The target is a putative DnaT-like domain-containing protein from Clostridia. Its site is a surface of helices and adjoining loops, and the binder is a 125-residue nanobody.

Target sequence: MFKKGINSYLNLDEANELIDGIDTTGKWRELTDGERKQYLILATVHIDSLMLTSRKHSAEQILQFPRGRNSEVPRAVLMAQALEALTLSDTQAMQRISLREQGVTSIKLGNTSESYSDDSNSSSKQNNELKSKVAMSLMRPYMLGSAVMI

Starting nanobody: EVQLVESGGGVVQPGGSLRLSCAASGFTDDALVEYWYRQAAGIERELIASIADDGIIGYVDSVKGRFTISRDNSENTMYLQMNSLRAEDTGLYYCAKLTYSYSSDGGTISLYEYWGQGTLVTVSS

Backbone model:
Amino acid sequence: MFKKGINSYLNLDEANELIDGIDTTGKWRELTDGERKQYLILATVHIDSLMLTSRKHSAEQILQFPRGRNSEVPRAVLMAQALEALTLSDTQAMQRISLREQGVTSIKLGNTSESYSDDSNSSSKQNNELKSKVAMSLMRPYMLGSAVMI
Amino acid sequence: EVQLVESGGGVVQPGGSLRLSCAASGFTDDALVEYWYRQAAGIERELIASIADDGIIGYVDSVKGRFTISRDNSENTMYLQMNSLRAEDTGLYYCAKLTYSYSSDGGTISLYEYWGQGTLVTVSS
Repeated sequence: MFKKGINSYLNLDEANELIDGIDTTGKWRELTDGERKQYLILATVHIDSLMLTSRKHSAEQILQFPRGRNSEVPRAVLMAQALEALTLSDTQAMQRISLREQGVTSIKLGNTSESYSDDSNSSSKQNNELKSKVAMSLMRPYMLGSAVMI
Repeated sequence: EVQLVESGGGVVQPGGSLRLSCAASGFTDDALVEYWYRQAAGIERELIASIADDGIIGYVDSVKGRFTISRDNSENTMYLQMNSLRAEDTGLYYCAKLTYSYSSDGGTISLYEYWGQGTLVTVSS
């Protein structure tokens, strides 16, 4: 069973909207709904397995987010689930996800791809990592400092 | 034009303090997370502190208790208060901002990572 708030932060329509917007390969569109749901559930398990700061917002909530005094799941966490699910569905897709750097320095325009290429076979460290490096960056504020493994 | 500008770096003695600023201008997209990174000579950049759009803050262990990140949304500026500075804190300090926006054609989402130029902190010993 796939249900928002039970085993996913996003429902399927929400997840498709986010993932289709960032998936340059088009492979997510070729998956069945059953496959998409499986990757979204697994991404949720990965996020909920991180060493997180604070406590759950409510003792009755099933998922780890929202946390503390926040009553809503942060936008960064929703995006992290989408990115992690995409990465889990196709390890090669991480090499093609475009994280566009836009800044005022020419140095940054040339180095964007290194952040993405560090994802091959990702570290086999403890359950304090995500497969998507961008998702990991999004989750940093919610993680315990002593548990952050770069 | 979109711009991040760090300031407040300088030379300080061990045990001293500095306050860095990261002024943001020209942004029309929404921030997800903002960061401070540092880079010592010959070493890769390391994340040191982060603040999410909901105000949740993270630190790496090496700066926890000594550094404080904060944000003034009315001035569109992020700060890093650095206390009890050590020689190993010497380096080039960058702010970074991870944003997203919807495309003008209404169907796609783009993620953007912006970087400032850096401000140099030297802890002389």

All structures and binding effects here are computed, and confirming them would take experiments. Numbering is sequential along each chain, not by an antibody scheme. Residues belong to the nanobody unless marked as the target's. Each candidate is made from, and compared with, the working design, meaning the best so far.

## Candidate 1: positions 33 and 58

Q: What happens with V33→A in CDR1 and G58→Q in CDR2?

A: The candidate is a far poorer predicted binder, with no reliable pose. V33 rests against target L138 and P141, while G58 grazes target R140 and P141. Alanine may leave a gap, or glutamine may crowd the surface. Neither edit is kept.

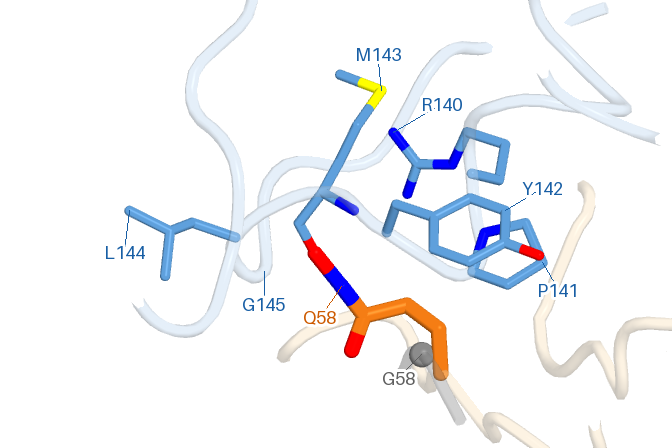
G58→Q beside target R140, P141 and Y142, with the old side chain gray, the new one orange and target residues blue. Here and below, any dashes link polar atoms that lie close in one sampled model; some don't hold up in repeat predictions, and the text doesn't count them.

## Candidate 2: position 54

Q: How does D54→E in CDR2 fare?

A: It is predicted to weaken binding greatly, and aspartate stays. D54 hydrogen-bonds to target N70 and Y142 and lies against target P74. Glutamate keeps the charge yet gives no dependable pose, suggesting that side-chain length matters here.

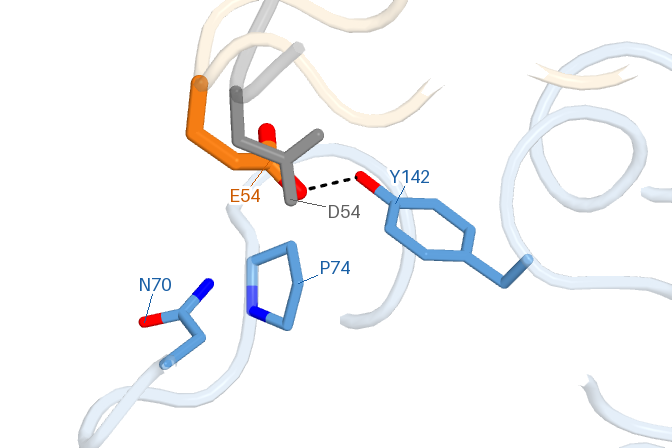
D54→E with target N70, P74 and Y142.

## Candidate 3: positions 57 and 111

Q: What about I57→Y in CDR2 with L111→V in CDR3?

A: The pair makes a much poorer predicted binder and is dropped. I57 only brushes target P141, whereas L111 nestles against target M79 and L83. Valine may fall short of this hydrophobic patch, but the new pose is uncertain and either edit could be responsible.

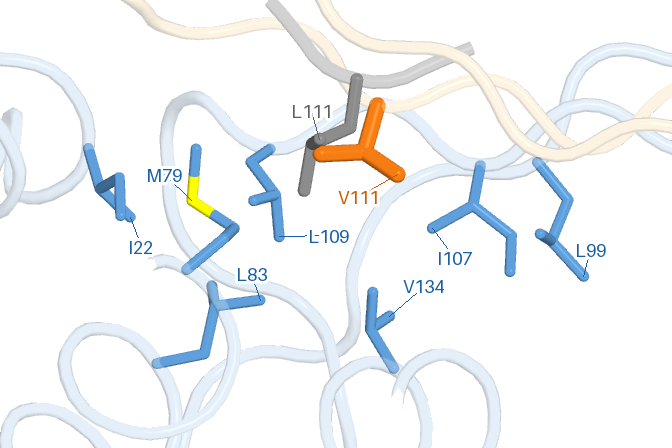
L111→V among target I22, M79, L83 and L99.

## Candidate 4: positions 30 and 53

Q: What follows from D30→G in CDR1 and D53→I in CDR2?

A: Binding is predicted to weaken sharply, so both aspartates remain. D53 forms a salt bridge with target R75, which D30 just reaches. Removing both negative charges plausibly costs attraction to that arginine, though the candidate cannot be placed reliably.

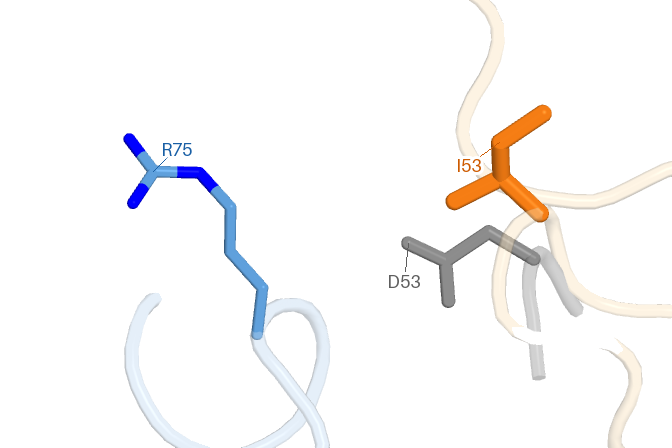
D53→I beside target R75.

## Candidate 5: positions 31 and 98

Q: What happens with A31→L in CDR1 and L98→F in CDR3?

A: This is a far better predicted binder, and both edits enter the working design. Locally little changes: position 31 still grazes target R75, and position 98 still meets target L138.

The pose shifts, however. L32 gains contact with target M79, D54 settles against target N70, and Y59 makes a backbone hydrogen bond with target G145. Y35 and I56 lose their packing against target S137 and P141, respectively, and Y100 loses its hydrogen bond to target R75. The larger hydrophobic side chains may seat the nanobody better, but neither can take sole credit.

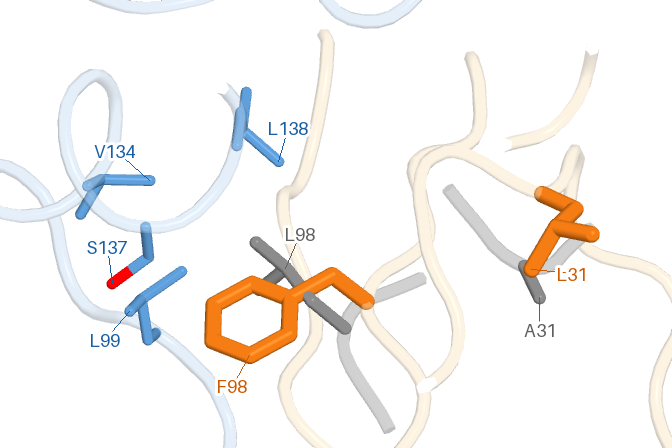
L98→F and A31→L, with target L99, V134, S137 and L138.

## Candidate 6: positions 32 and 107

Q: How do L32→K in CDR1 and G107→P in CDR3 fare?

A: They are predicted to weaken binding severely and are discarded. L32 contacts target R75, M79 and L138, and G107 skims target D20 and G21. Lysine would bring positive charge near an arginine, and proline could strain the loop, but no trustworthy pose distinguishes these possibilities.

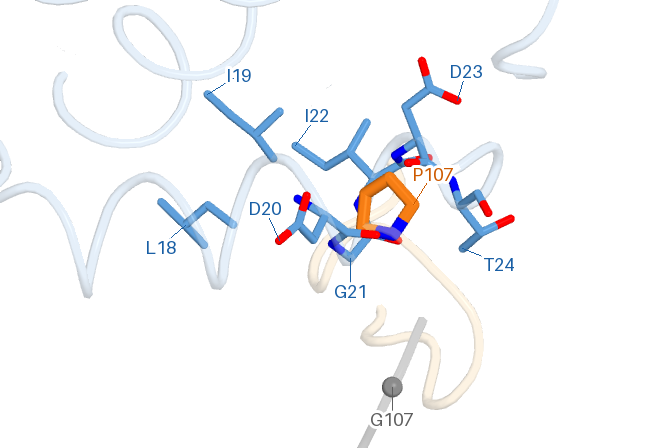
G107→P laid onto the earlier design's pose, near target D20, G21 and I22.

## Candidate 7: position 111

Q: What does L111→V in CDR3 do alone?

A: The result is a far poorer predicted binder with no settled pose, so leucine stays. L111 now touches target M79, L83 and L99 and shares a backbone hydrogen bond with target R100. Valine is also hydrophobic, so leucine's reach or shape probably matters.

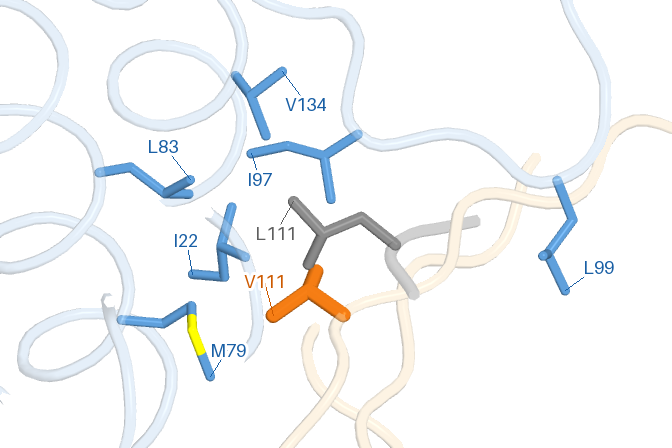
L111→V among target M79, L83, I97 and L99.

## Candidate 8: positions 32 and 112

Q: What about L32→V in CDR1 with Y112→L in CDR3?

A: Predicted binding weakens greatly, and neither edit is kept. L32 spans target R75, M79 and L138, while Y112 leans on target R100. The smaller replacements may lose these contacts, although their placement is unresolved.

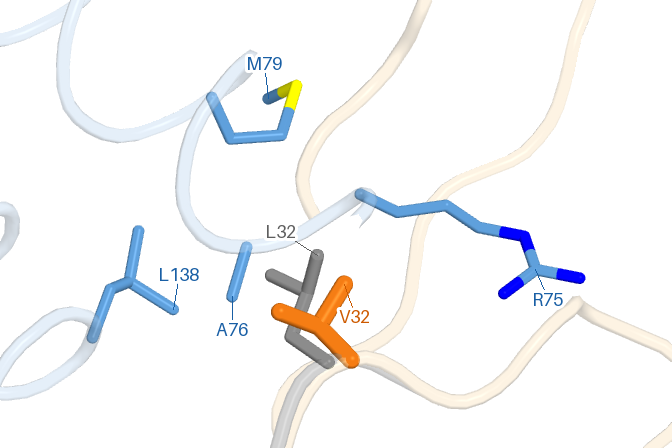
L32→V with target R75, A76, M79 and L138.

## Candidate 9: positions 33 and 102

Q: Where do V33→Y in CDR1 and Y102→G in CDR3 lead?

A: They give a much poorer predicted binder, lacking a dependable pose. Tyrosine may be too bulky for V33's place against target L138 and P141, and glycine removes the side chain of Y102, which hydrogen-bonds to target E17. The working design stands.

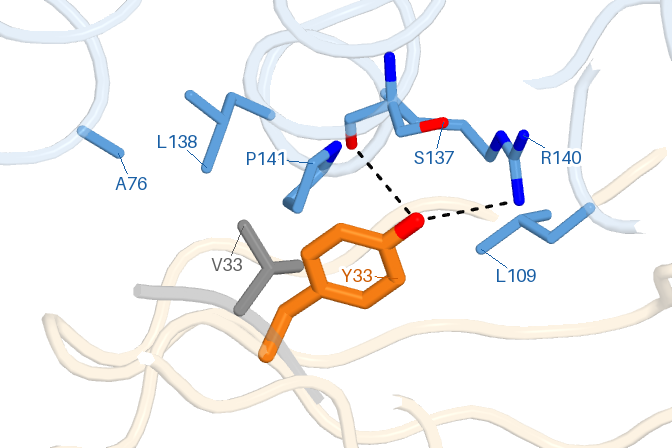
V33→Y near target A76, L138 and P141.

## Candidate 10: positions 54 and 111

Q: What is the effect of D54→F in CDR2 with L111→I in CDR3?

A: The pair is predicted to weaken binding sharply and is set aside. Phenylalanine cannot replace D54's hydrogen bond to target Y142. Isoleucine branches closer to the backbone than leucine and may fit target M79, L83 and L99 less well. No reliable pose shows which matters more.

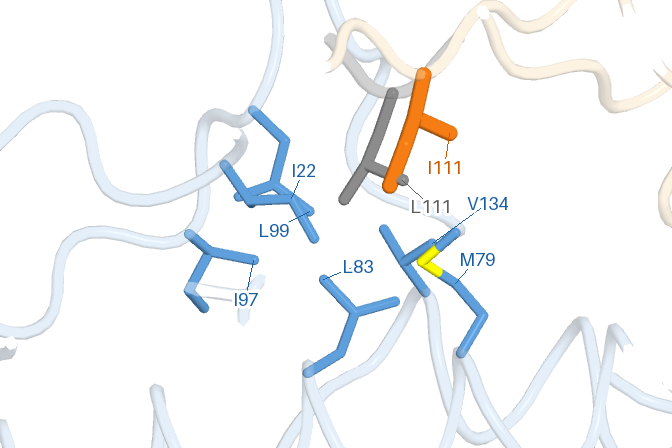
L111→I among target M79, L83 and L99.

## Candidate 11: positions 30 and 113

Q: How do D30→E in CDR1 and E113→W in CDR3 fare?

A: They are predicted to strengthen binding, and both carry forward. E30 preserves the salt bridge that D30 now makes with target R75. W113 keeps the contact with target L99 and the backbone hydrogen bonds to target R100 and Q102, while adding packing against target E101 and S137.

Replacing an acid near target E101 with a broad, neutral ring plausibly relieves repulsion, though this edit is not tested alone. Elsewhere, L31 gains a backbone hydrogen bond to target R75 and D61 meets target G145, while Y59's bond to target G145 and Y100's contact with target R75 disappear.

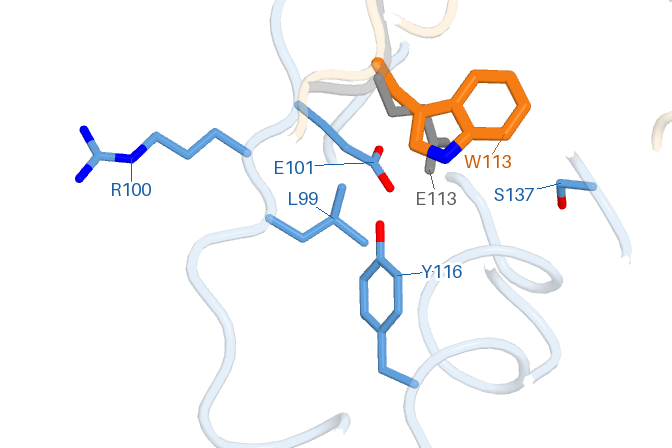
E113→W with target L99, R100, E101 and S137.

## Candidate 12: position 56

Q: What does I56→A in CDR2 do?

A: It yields a better predicted binder, which becomes the working design. Alanine touches target P141 and Y142 just as isoleucine does. A small side chain may fit more easily, but the contacts do not explain the gain.

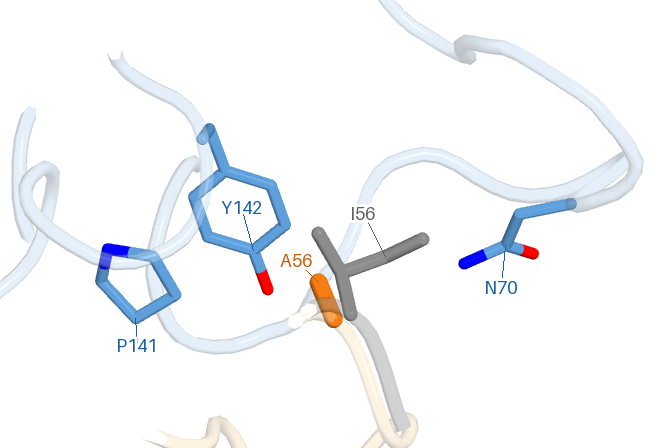
I56→A beside target N70, P141 and Y142.

## Candidate 13: positions 52 and 113

Q: What follows from A52→D in CDR2 and W113→I in CDR3?

A: Binding is predicted to weaken greatly, and both edits are dropped. Position 52 trades packing against target P141 and Y142 for a hydrogen bond to that tyrosine. I113 makes no lasting contact, where tryptophan engages target E101, Q102 and S137. L32, V33 and D54 also lose interactions, and the new bond apparently cannot compensate.

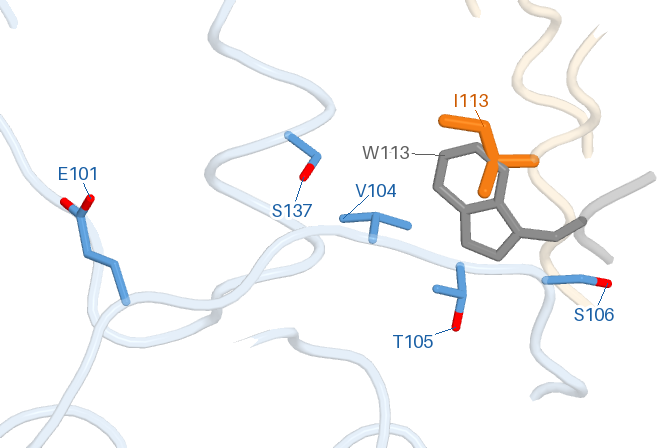
W113→I near target E101, V104 and S137.

## Candidate 14: positions 54 and 100

Q: What about D54→L in CDR2 with Y100→L in CDR3?

A: This is a poorer predicted binder and is not kept. L54 still meets target P74 but lacks the hydrogen bonds to target N70 and Y142. L100 only grazes target M79, where tyrosine packs. Although Y102 gains a hydrogen bond to target R75, the losses, which include D53's salt bridge, seem to outweigh it.

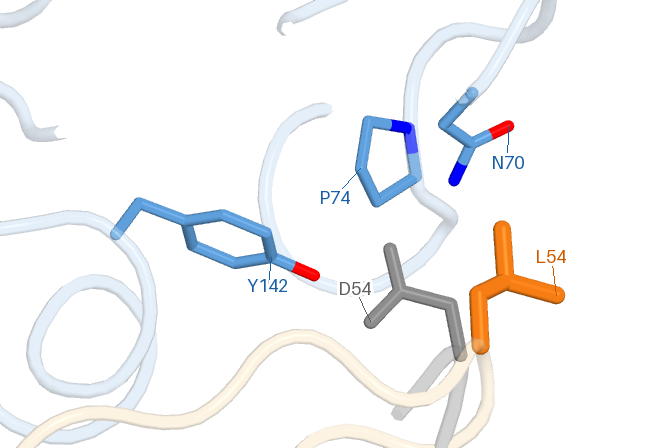
D54→L with target N70, P74 and Y142.

## Candidate 15: position 53

Q: How does D53→F in CDR2 fare?

A: It is predicted to weaken binding severely, so aspartate remains. The ring lies against target R75 but cannot form a salt bridge. The pose shifts, and W113 and Y114 lose contacts around target E101 and Q102, suggesting that the charge pair helps orient the whole nanobody.

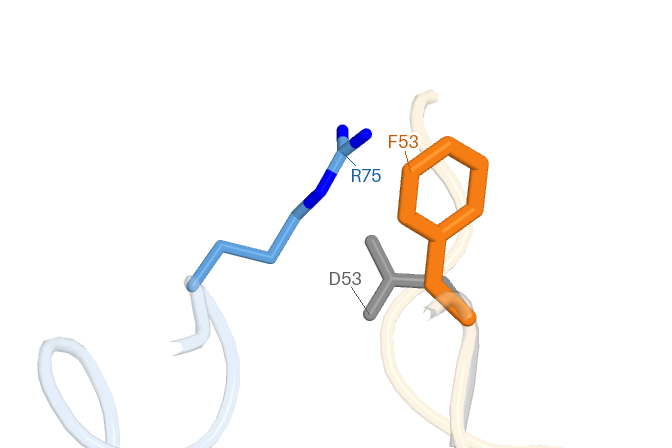
D53→F beside target R75.

## Candidate 16: positions 32 and 33

Q: What happens with L32→S and V33→L, both in CDR1?

A: The candidate is a poorer predicted binder, and neither edit is kept. Serine gives up leucine's contacts with target R75, M79 and L138. L33 retains valine's partners and adds target A76. Elsewhere, R45 gains a hydrogen bond to target T105 and D54 leaves target P74. Lost packing at position 32 is a plausible cause, though it is not isolated.

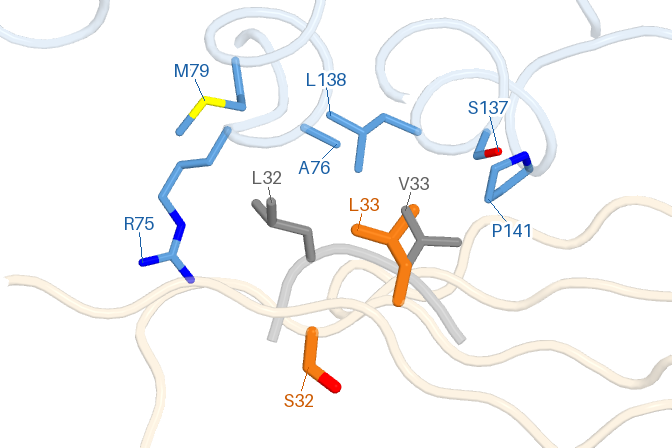
V33→L and L32→S with target R75, A76, M79, L138 and P141.

## What the predictions favor

The best design overall is candidate 12, a far better predicted binder than the start, with a confidently modelled interface. It carries D30→E, A31→L, I56→A, L98→F and E113→W.

Final sequence: EVQLVESGGGVVQPGGSLRLSCAASGFTDELLVEYWYRQAAGIERELIASIADDGAIGYVDSVKGRFTISRDNSENTMYLQMNSLRAEDTGLYYCAKFTYSYSSDGGTISLYWYWGQGTLVTVSS

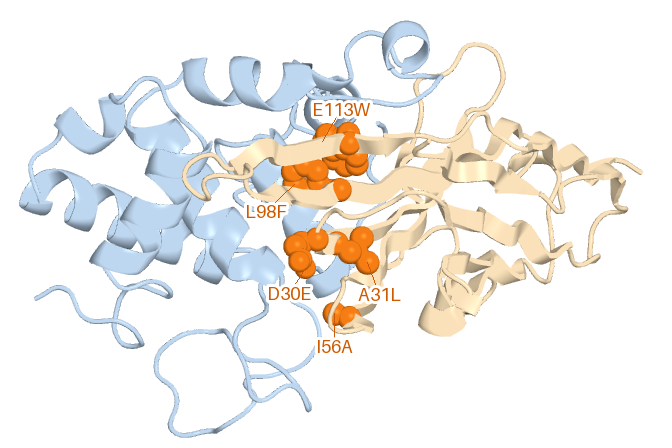
The whole final complex, with the target pale blue, the binder pale orange and side chains that differ from the start as orange spheres.

The predictions favor precisely placed acids: D53 paired with target R75, joined there by E30, and D54 hydrogen-bonded to target N70 and Y142. Around target M79, V134, L138 and P141 they favor hydrophobic side chains, namely L32, V33 and F98, with small A52 and A56 against target P141 and Y142. In CDR3 they also favor leucine at 111 and a large neutral ring at 113, beside target E101. Single edits support the choices at 53, 54, 56 and 111, although L111 is not among the final model's steady contacts. The other preferences rest on paired edits.

The predictions argue against removing the charge at 53, lengthening the acid at 54 or shortening the leucine at 111. Less certainly, they disfavor small or charged side chains at 32, a change of size at 33 and an acid at 52. On this surface, a side chain appears to need a fitting shape as well as suitable chemistry.